Side-chain substitutions in a nanobody facing a ketosteroid isomerase homolog from Parafilimonas

The site considered here asks a small binding surface to satisfy several kinds of chemistry at once. An acidic side chain lies at one edge, an exposed strand of small and polar residues runs through the middle, an oily recess sits beside a basic residue, and a chain end offers a proline, a valine and a glutamine. A binder must answer charge with charge, fill the recess, and leave few polar groups without partners. The target was a ketosteroid isomerase homolog from Parafilimonas, possibly one domain of the full protein, and the binder was a nanobody of 117 residues. Both the structures and the binding outcomes described below were computed, not measured in any experiment.

Target sequence: MLMAATVNAAFSQNDDKANVLAVERNVADAFSKHSIPTLLAIFTDDATIITPSGQLITKQQLQHRAQPINGLTLSDMQVKIKGNIAIVTGMQTETGKDASGGPYSLKSYFTDVLERKNGAWLITASQATPVQ
Starting nanobody sequence: QVQLVESGGGLVQAGGSLRLSCAASGILLSTYTVAWYRQDPGKQRALVARILILGYKLYDDSVKGRFTISRDNAKNTVHLQMNSLKPEDTAVYYCNADRDYTPDNYWGQGTQVTVSS

Residues are numbered sequentially along each chain. In the starting model, CDR2 of the nanobody lay along target residues S53 to Q55 and reached the chain end at P130 to Q132, while CDR3 covered the recess around T51, I57, L62 and R65. Framework residues Y37 and W107 rested near target D98, A99 and S100. Each design below was compared with the parent sequence, meaning the best-ranked sequence at that point.

The first design combined L52Y, Y56L and R99V. In the parent sequence, L52 and Y56 of CDR2 touched target S53 and the P130 to Q132 segment respectively, with the Y56 side chain also hydrogen-bonded to the backbone of V131. R99 of CDR3 lay against Q55. The design ranked far lower, and the parent sequence was retained. No trustworthy model of the complex was obtained, so there were no new contacts to read. Loss of the tyrosine hydroxyl and the arginine charge may have contributed, but the three effects cannot be separated.

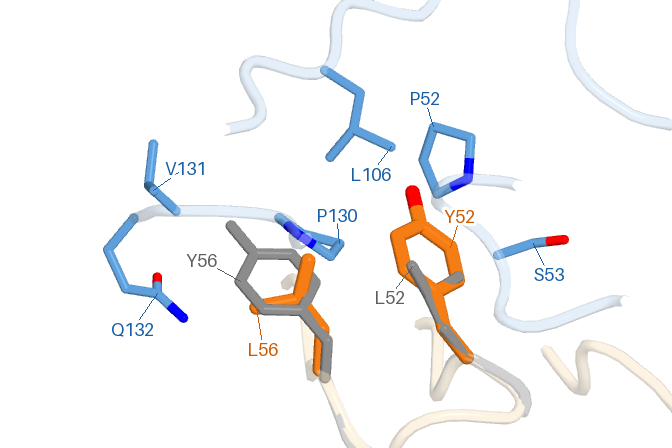
L52Y and Y56L of the nanobody, laid onto the earlier design's pose, with the old side chains in gray, the new ones in orange and target residues P52, S53, L106, P130, V131 and Q132 in blue. Throughout, dashed lines are the polar contacts of just the one model drawn; some don't hold up in repeat predictions, and the text doesn't count them.

The second design paired Y56W with K57G, both in CDR2. Y56 made the contacts just described, and its neighbor K57 had only slight contact with target Q132. The pair was inferior by the score, and the parent sequence stood. W56 kept its contact with Q132 but lost P130, V131 and the hydrogen bond, while G57 made no lasting contact. The larger indole was probably a poorer fit to the chain end than the phenol.

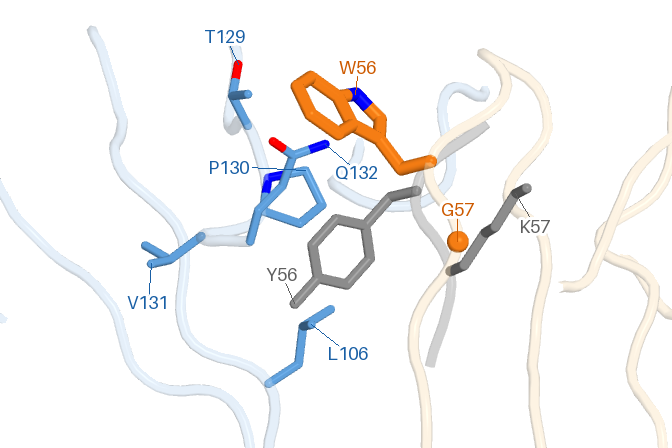
Y56W and K57G of the nanobody near target residues L106, T129, P130, V131 and Q132.

The third design joined R50E to Y56F. R50, in CDR2, formed a salt bridge with target D98, and Y56 held the chain end as before. This design was predicted to bind far worse, leaving the parent sequence unchanged. The complex could not be modelled with confidence. A likely reason is that R50E set an acid where a base had faced the target's aspartate, although the accompanying Y56F prevents a firm assignment.

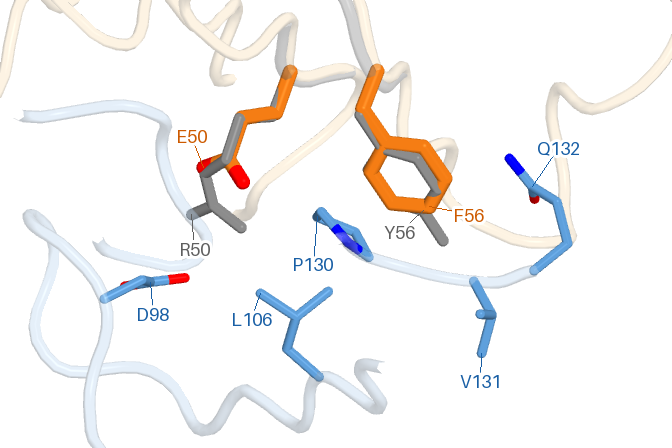
R50E and Y56F of the nanobody, laid onto the earlier design's pose, near target residues D98, L106, P130, V131 and Q132.

The fourth design carried L52Y and I53S, adjacent substitutions in CDR2. L52 touched target S53. I53 lay against target S53, G54 and Q55 and shared a backbone-to-backbone hydrogen bond with S53. By the score the design was far inferior, and it was not carried forward. Y52 still touched target S53, but the new serine kept only a side-chain hydrogen bond to the backbone of that residue. CDR3 residue T102 gained a backbone pairing with target H64. The loss of isoleucine's nonpolar surface is a plausible cause, though L52Y was present too.

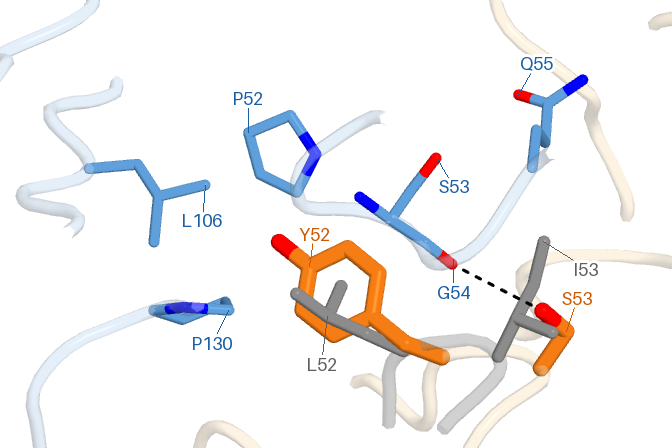
L52Y and I53S of the nanobody near target residues P52, S53, G54, Q55, L106 and P130.

The fifth design changed three CDR2 residues together: R50H, I53P and L54F. These positions supplied the salt bridge to target D98, the backbone pairing and packing along S53 to Q55, and a contact with G54. The design ranked far lower, so the parent sequence remained. Again no reliable complex was predicted. Proline has no backbone NH to donate, which may have disturbed the pairing at position 53, but the contributions of the three substitutions remain unresolved.

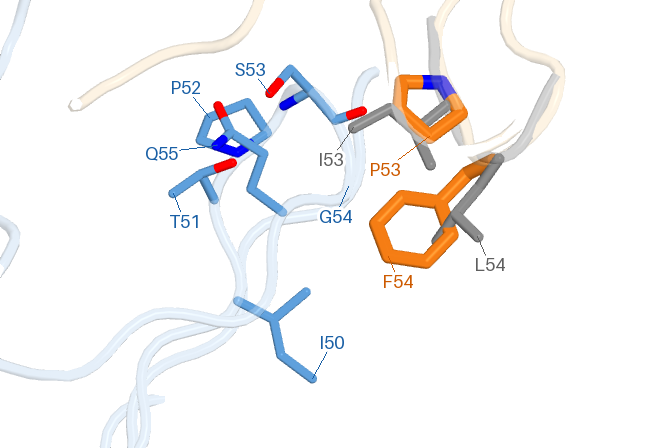
I53P and L54F of the nanobody, laid onto the earlier design's pose, near target residues I50, T51, P52, S53, G54 and Q55.

The sixth design combined L29F and T33V in CDR1 with Y56F in CDR2. L29 had no lasting contact with the target, T33 only grazed S53, and Y56 packed against P130, V131 and Q132 while hydrogen-bonding to the V131 backbone. This design was predicted to bind better and became the new parent sequence. F56 kept all three packing contacts without the hydrogen bond, and CDR2 residue L58 now met target L106. The aromatic ring may therefore matter more here than the hydroxyl, but the CDR1 substitutions could also have contributed.

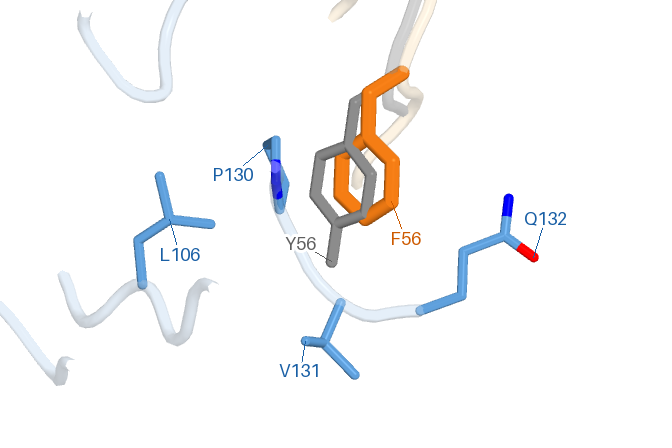
Y56F of the nanobody near target residues L106, P130, V131 and Q132.

The seventh design introduced D98N and T102N in CDR3. The nanobody's own D98 had slight contact with target A99, and T102 had slight contact with H64 and A66. The design ranked higher and replaced the parent sequence. N98 now packed against A99, while N102 touched Q61 and paired through its backbone with H64. Nearby, Y37 gained a hydrogen bond to target D98, the Y101 backbone bonded to Q55, and P103 reached A66. Removing a negative charge near the acidic target D98 may have helped, although T102N was not tested separately.

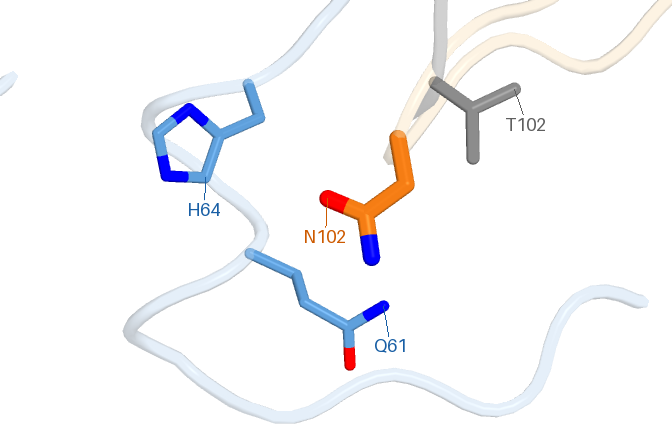
T102N of the nanobody near target residues Q61 and H64.

The eighth design contained F56M and L58A in CDR2 and Y101A in CDR3. F56 lay on the P130 to Q132 segment and L58 on L106. Y101 packed against T51, I57, L62 and R65, with a side-chain hydrogen bond to R65 and a backbone one to Q55. The design was inferior by the score, and its substitutions were dropped. M56 lost V131, A58 lost L106, and A101 retained only I57 and the backbone bond. D100 turned toward T51 and target S53, giving up its backbone pairing with A66. The smaller side chains probably left the oily surface less well covered.

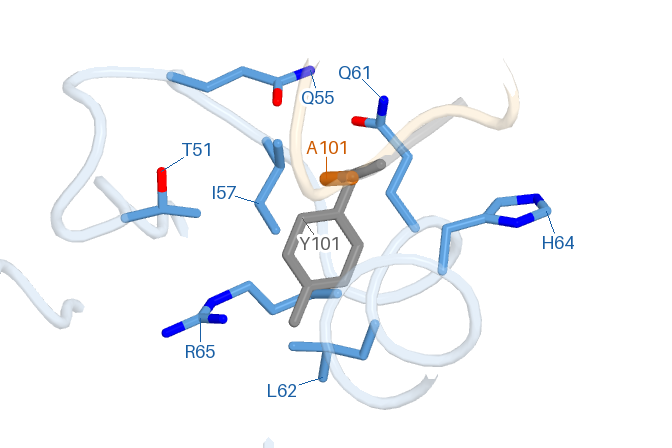
Y101A of the nanobody near target residues T51, Q55, I57, Q61, L62, H64 and R65.

The ninth design put F56Y in CDR2 and R99Y in CDR3. F56 covered P130, V131 and Q132, and R99 lay against Q55. It was predicted to bind far worse, and the parent sequence was kept. Y56 now touched T129 and P130 only, whereas Y99 still met Q55. Elsewhere, D100 lost its salt bridge with R65 and gained a hydrogen bond to target S53, and Y37 lost its bond to target D98. The broken ion pair is one reasonable explanation, but neither substitution can be singled out.

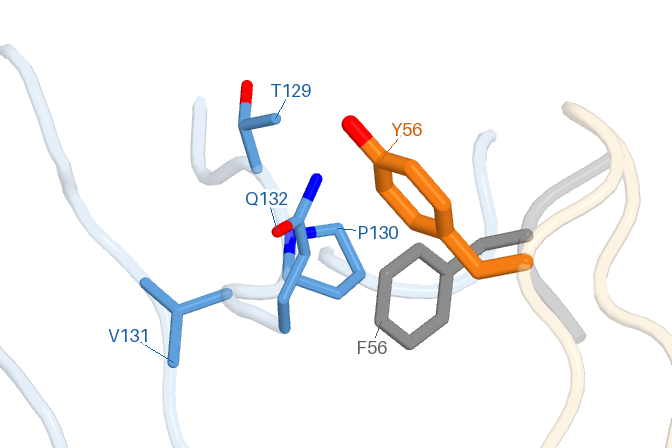
F56Y of the nanobody near target residues T129, P130, V131 and Q132.

The tenth design brought together L52Q and L54A in CDR2 and Y101L in CDR3. The two leucines touched target S53 and G54, and Y101 occupied the recess while hydrogen-bonding to R65. The result was far inferior by the score, with no change to the parent sequence. The model gave no dependable placement of the nanobody. Leucine at 101 cannot form the tyrosine's side-chain hydrogen bond, but how much that mattered among three substitutions is unknown.

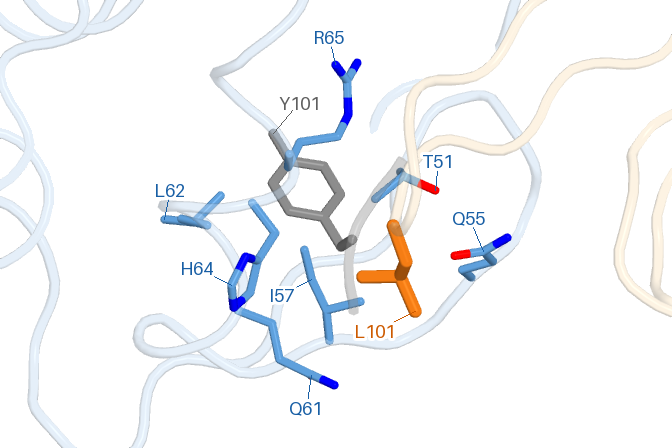
Y101L of the nanobody near target residues T51, Q55, I57, Q61, L62, H64 and R65.

The eleventh design made R99S and P103L in CDR3. R99 rested against Q55, and P103 against A66. The design ranked lower and was set aside. S99 formed a hydrogen bond to Q55, and L103 widened its contacts to H64, R65 and A66. Y37 lost its hydrogen bond to target D98, however, and N102 lost Q61. The local contacts did not obviously explain the result.

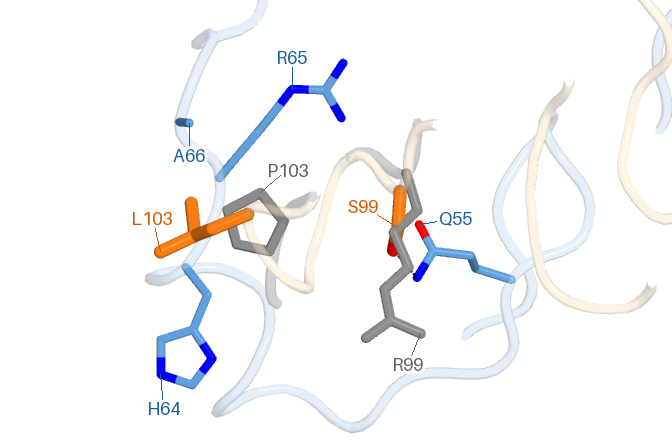
R99S and P103L of the nanobody near target residues Q55, H64, R65 and A66.

The twelfth design held L54W in CDR2 with N102Q and N105W in CDR3. L54 touched G54, N102 touched Q61 and paired with H64 through its backbone, and the N105 side chain hydrogen-bonded to the backbone of A99. The design was predicted to bind worse, so the parent sequence continued. W54 reached P52, G54, T129 and P130, and W105 packed on A66, Q67 and A99. Lost were the Y37 bond to target D98, the N98 contact with A99 and the D100 backbone bond to Q55. Added aromatic bulk perhaps came at the expense of these polar contacts.

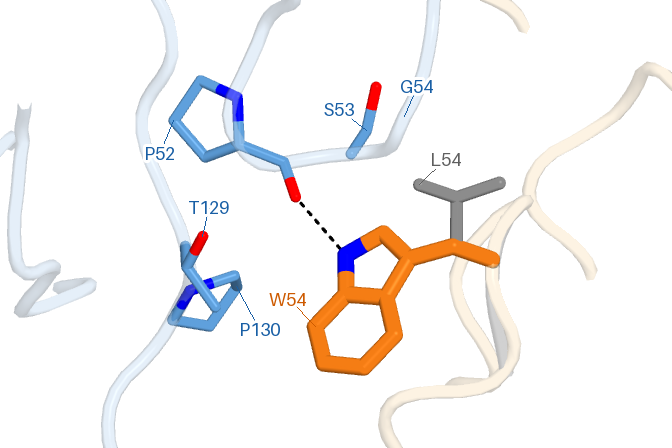
L54W of the nanobody near target residues P52, S53, G54, T129 and P130.

The thirteenth design had a single substitution, D100L, in CDR3. D100 formed a salt bridge with R65, and its backbone made hydrogen bonds to Q55 and A66. The design ranked far lower, and the aspartate was kept. No confident complex emerged from the prediction. Because nothing else was altered, the drop belongs to this position. Leucine cannot pair with the positive charge of R65, which is the simplest explanation.

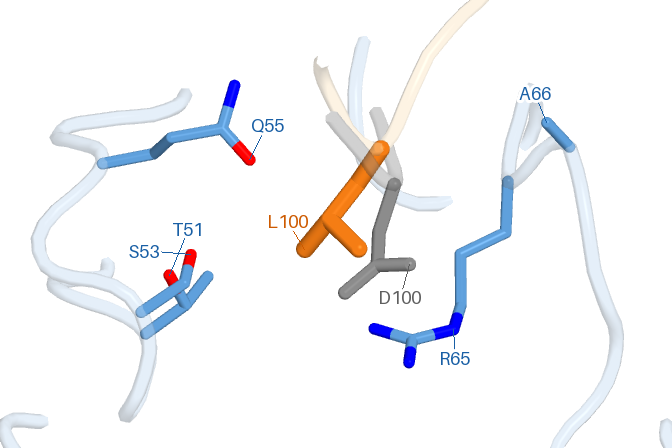
D100L of the nanobody near target residues T51, S53, Q55, R65 and A66.

The fourteenth design combined L54F in CDR2 with Y101D in CDR3. L54 touched G54, and Y101 filled the recess beside R65. By the score this design was inferior, and the parent sequence was unchanged. F54 still met G54, but D101 contacted only Q55 and Q61. D100 shifted to T51 and target S53 and lost its salt bridge with R65. A small, charged side chain was probably ill suited to the nonpolar recess at 101, with L54F a possible contributor.

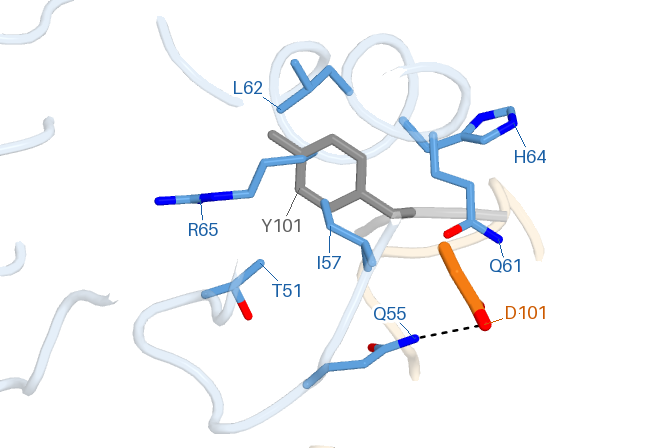
Y101D of the nanobody near target residues T51, Q55, I57, Q61, L62, H64 and R65.

The fifteenth design made L52Y alone, in CDR2. L52 had a single packing contact, with target S53. The design was superior by the score and became the parent sequence. Y52 kept S53 and added L106, so the larger aromatic side chain probably covered more of the target. Here the gain can be assigned to the one substitution, at least in this sequence background.

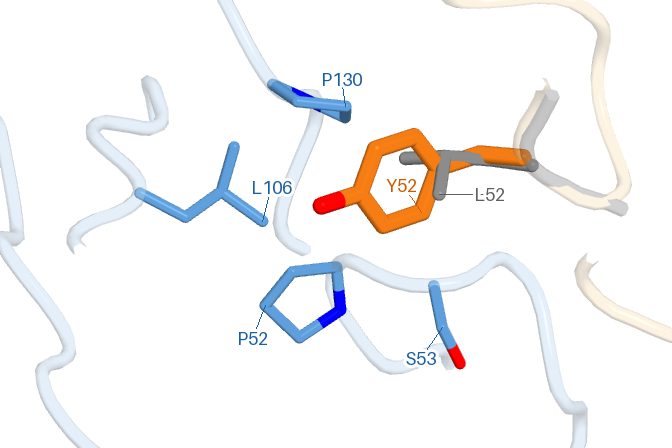
L52Y of the nanobody near target residues P52, S53, L106 and P130.

The sixteenth design paired Y52I in CDR2 with Y101R in CDR3. Y52 touched S53 and L106, while Y101 packed on T51, I57, L62 and R65 and hydrogen-bonded to R65. The pair was predicted to bind far worse, and neither substitution was retained. No reliable pose was available. Y101R would have placed a second positive charge near R65, a likely source of repulsion, though the loss of Y52 may also have mattered.

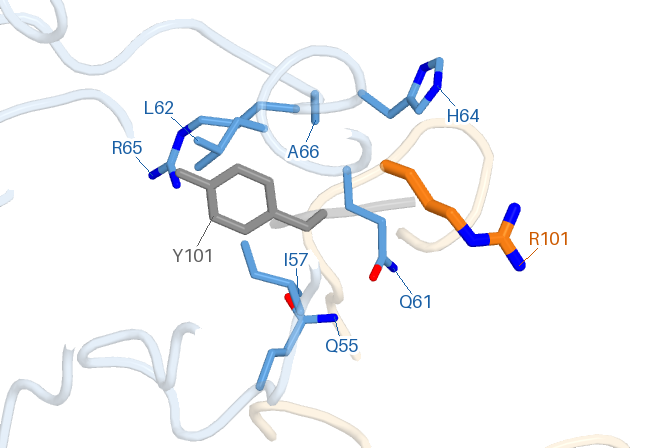
Y101R of the nanobody, laid onto the earlier design's pose, near target residues Q55, I57, Q61, L62, H64, R65 and A66.

The best-ranked sequence was therefore the one carrying L29F, T33V, L52Y, Y56F, D98N and T102N, and it ranked far higher than the starting nanobody.

Final nanobody sequence: QVQLVESGGGLVQAGGSLRLSCAASGILFSTYVVAWYRQDPGKQRALVARIYILGFKLYDDSVKGRFTISRDNAKNTVHLQMNSLKPEDTAVYYCNANRDYNPDNYWGQGTQVTVSS

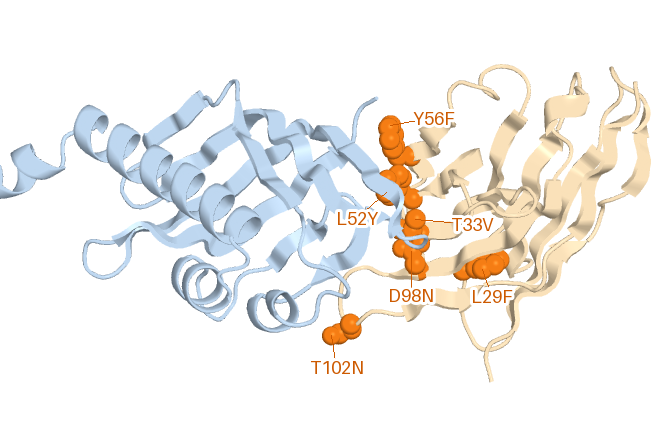
The whole final complex, with the target in pale blue, the nanobody in pale orange and the side chains that differ from the start shown as orange spheres.

Taken together, the predictions favored a binder that matched each part of this target with a different kind of side chain. The clearest requirement was an acid at position 100 to pair with target R65, since D100L failed on its own. At position 52 they favored tyrosine, which reached both S53 and L106 and improved the ranking as a lone substitution.

The other preferences carry more doubt, because the substitutions came in groups. Tyrosine at 101 appeared suited to the recess formed by T51, I57, L62 and R65, combining an aromatic ring with a polar group; alanine, leucine, aspartate and arginine all appeared in lower-ranked designs. Phenylalanine at 56 was the favored partner for P130, V131 and Q132, although it also occurred in the failed design with R50E. A base at 50 suited target D98, and designs with glutamate or histidine there fared far worse. Isoleucine at 53 supplied both nonpolar contact and backbone pairing, and neither serine nor proline appeared in a successful design. Leucine at 54 and arginine at 99 were likewise never replaced with profit, but no design isolated either one.

Asparagine at 98 and 102 arrived together, so their separate merits are unknown. The contact of N102 with Q61 was absent from the final model, which suggests that it was not essential. The predictions advise against removing the acid opposite R65, placing an acid opposite target D98, shrinking the side chain in the recess, or adding bulk at 54 and 105 without checking that neighboring polar contacts survive.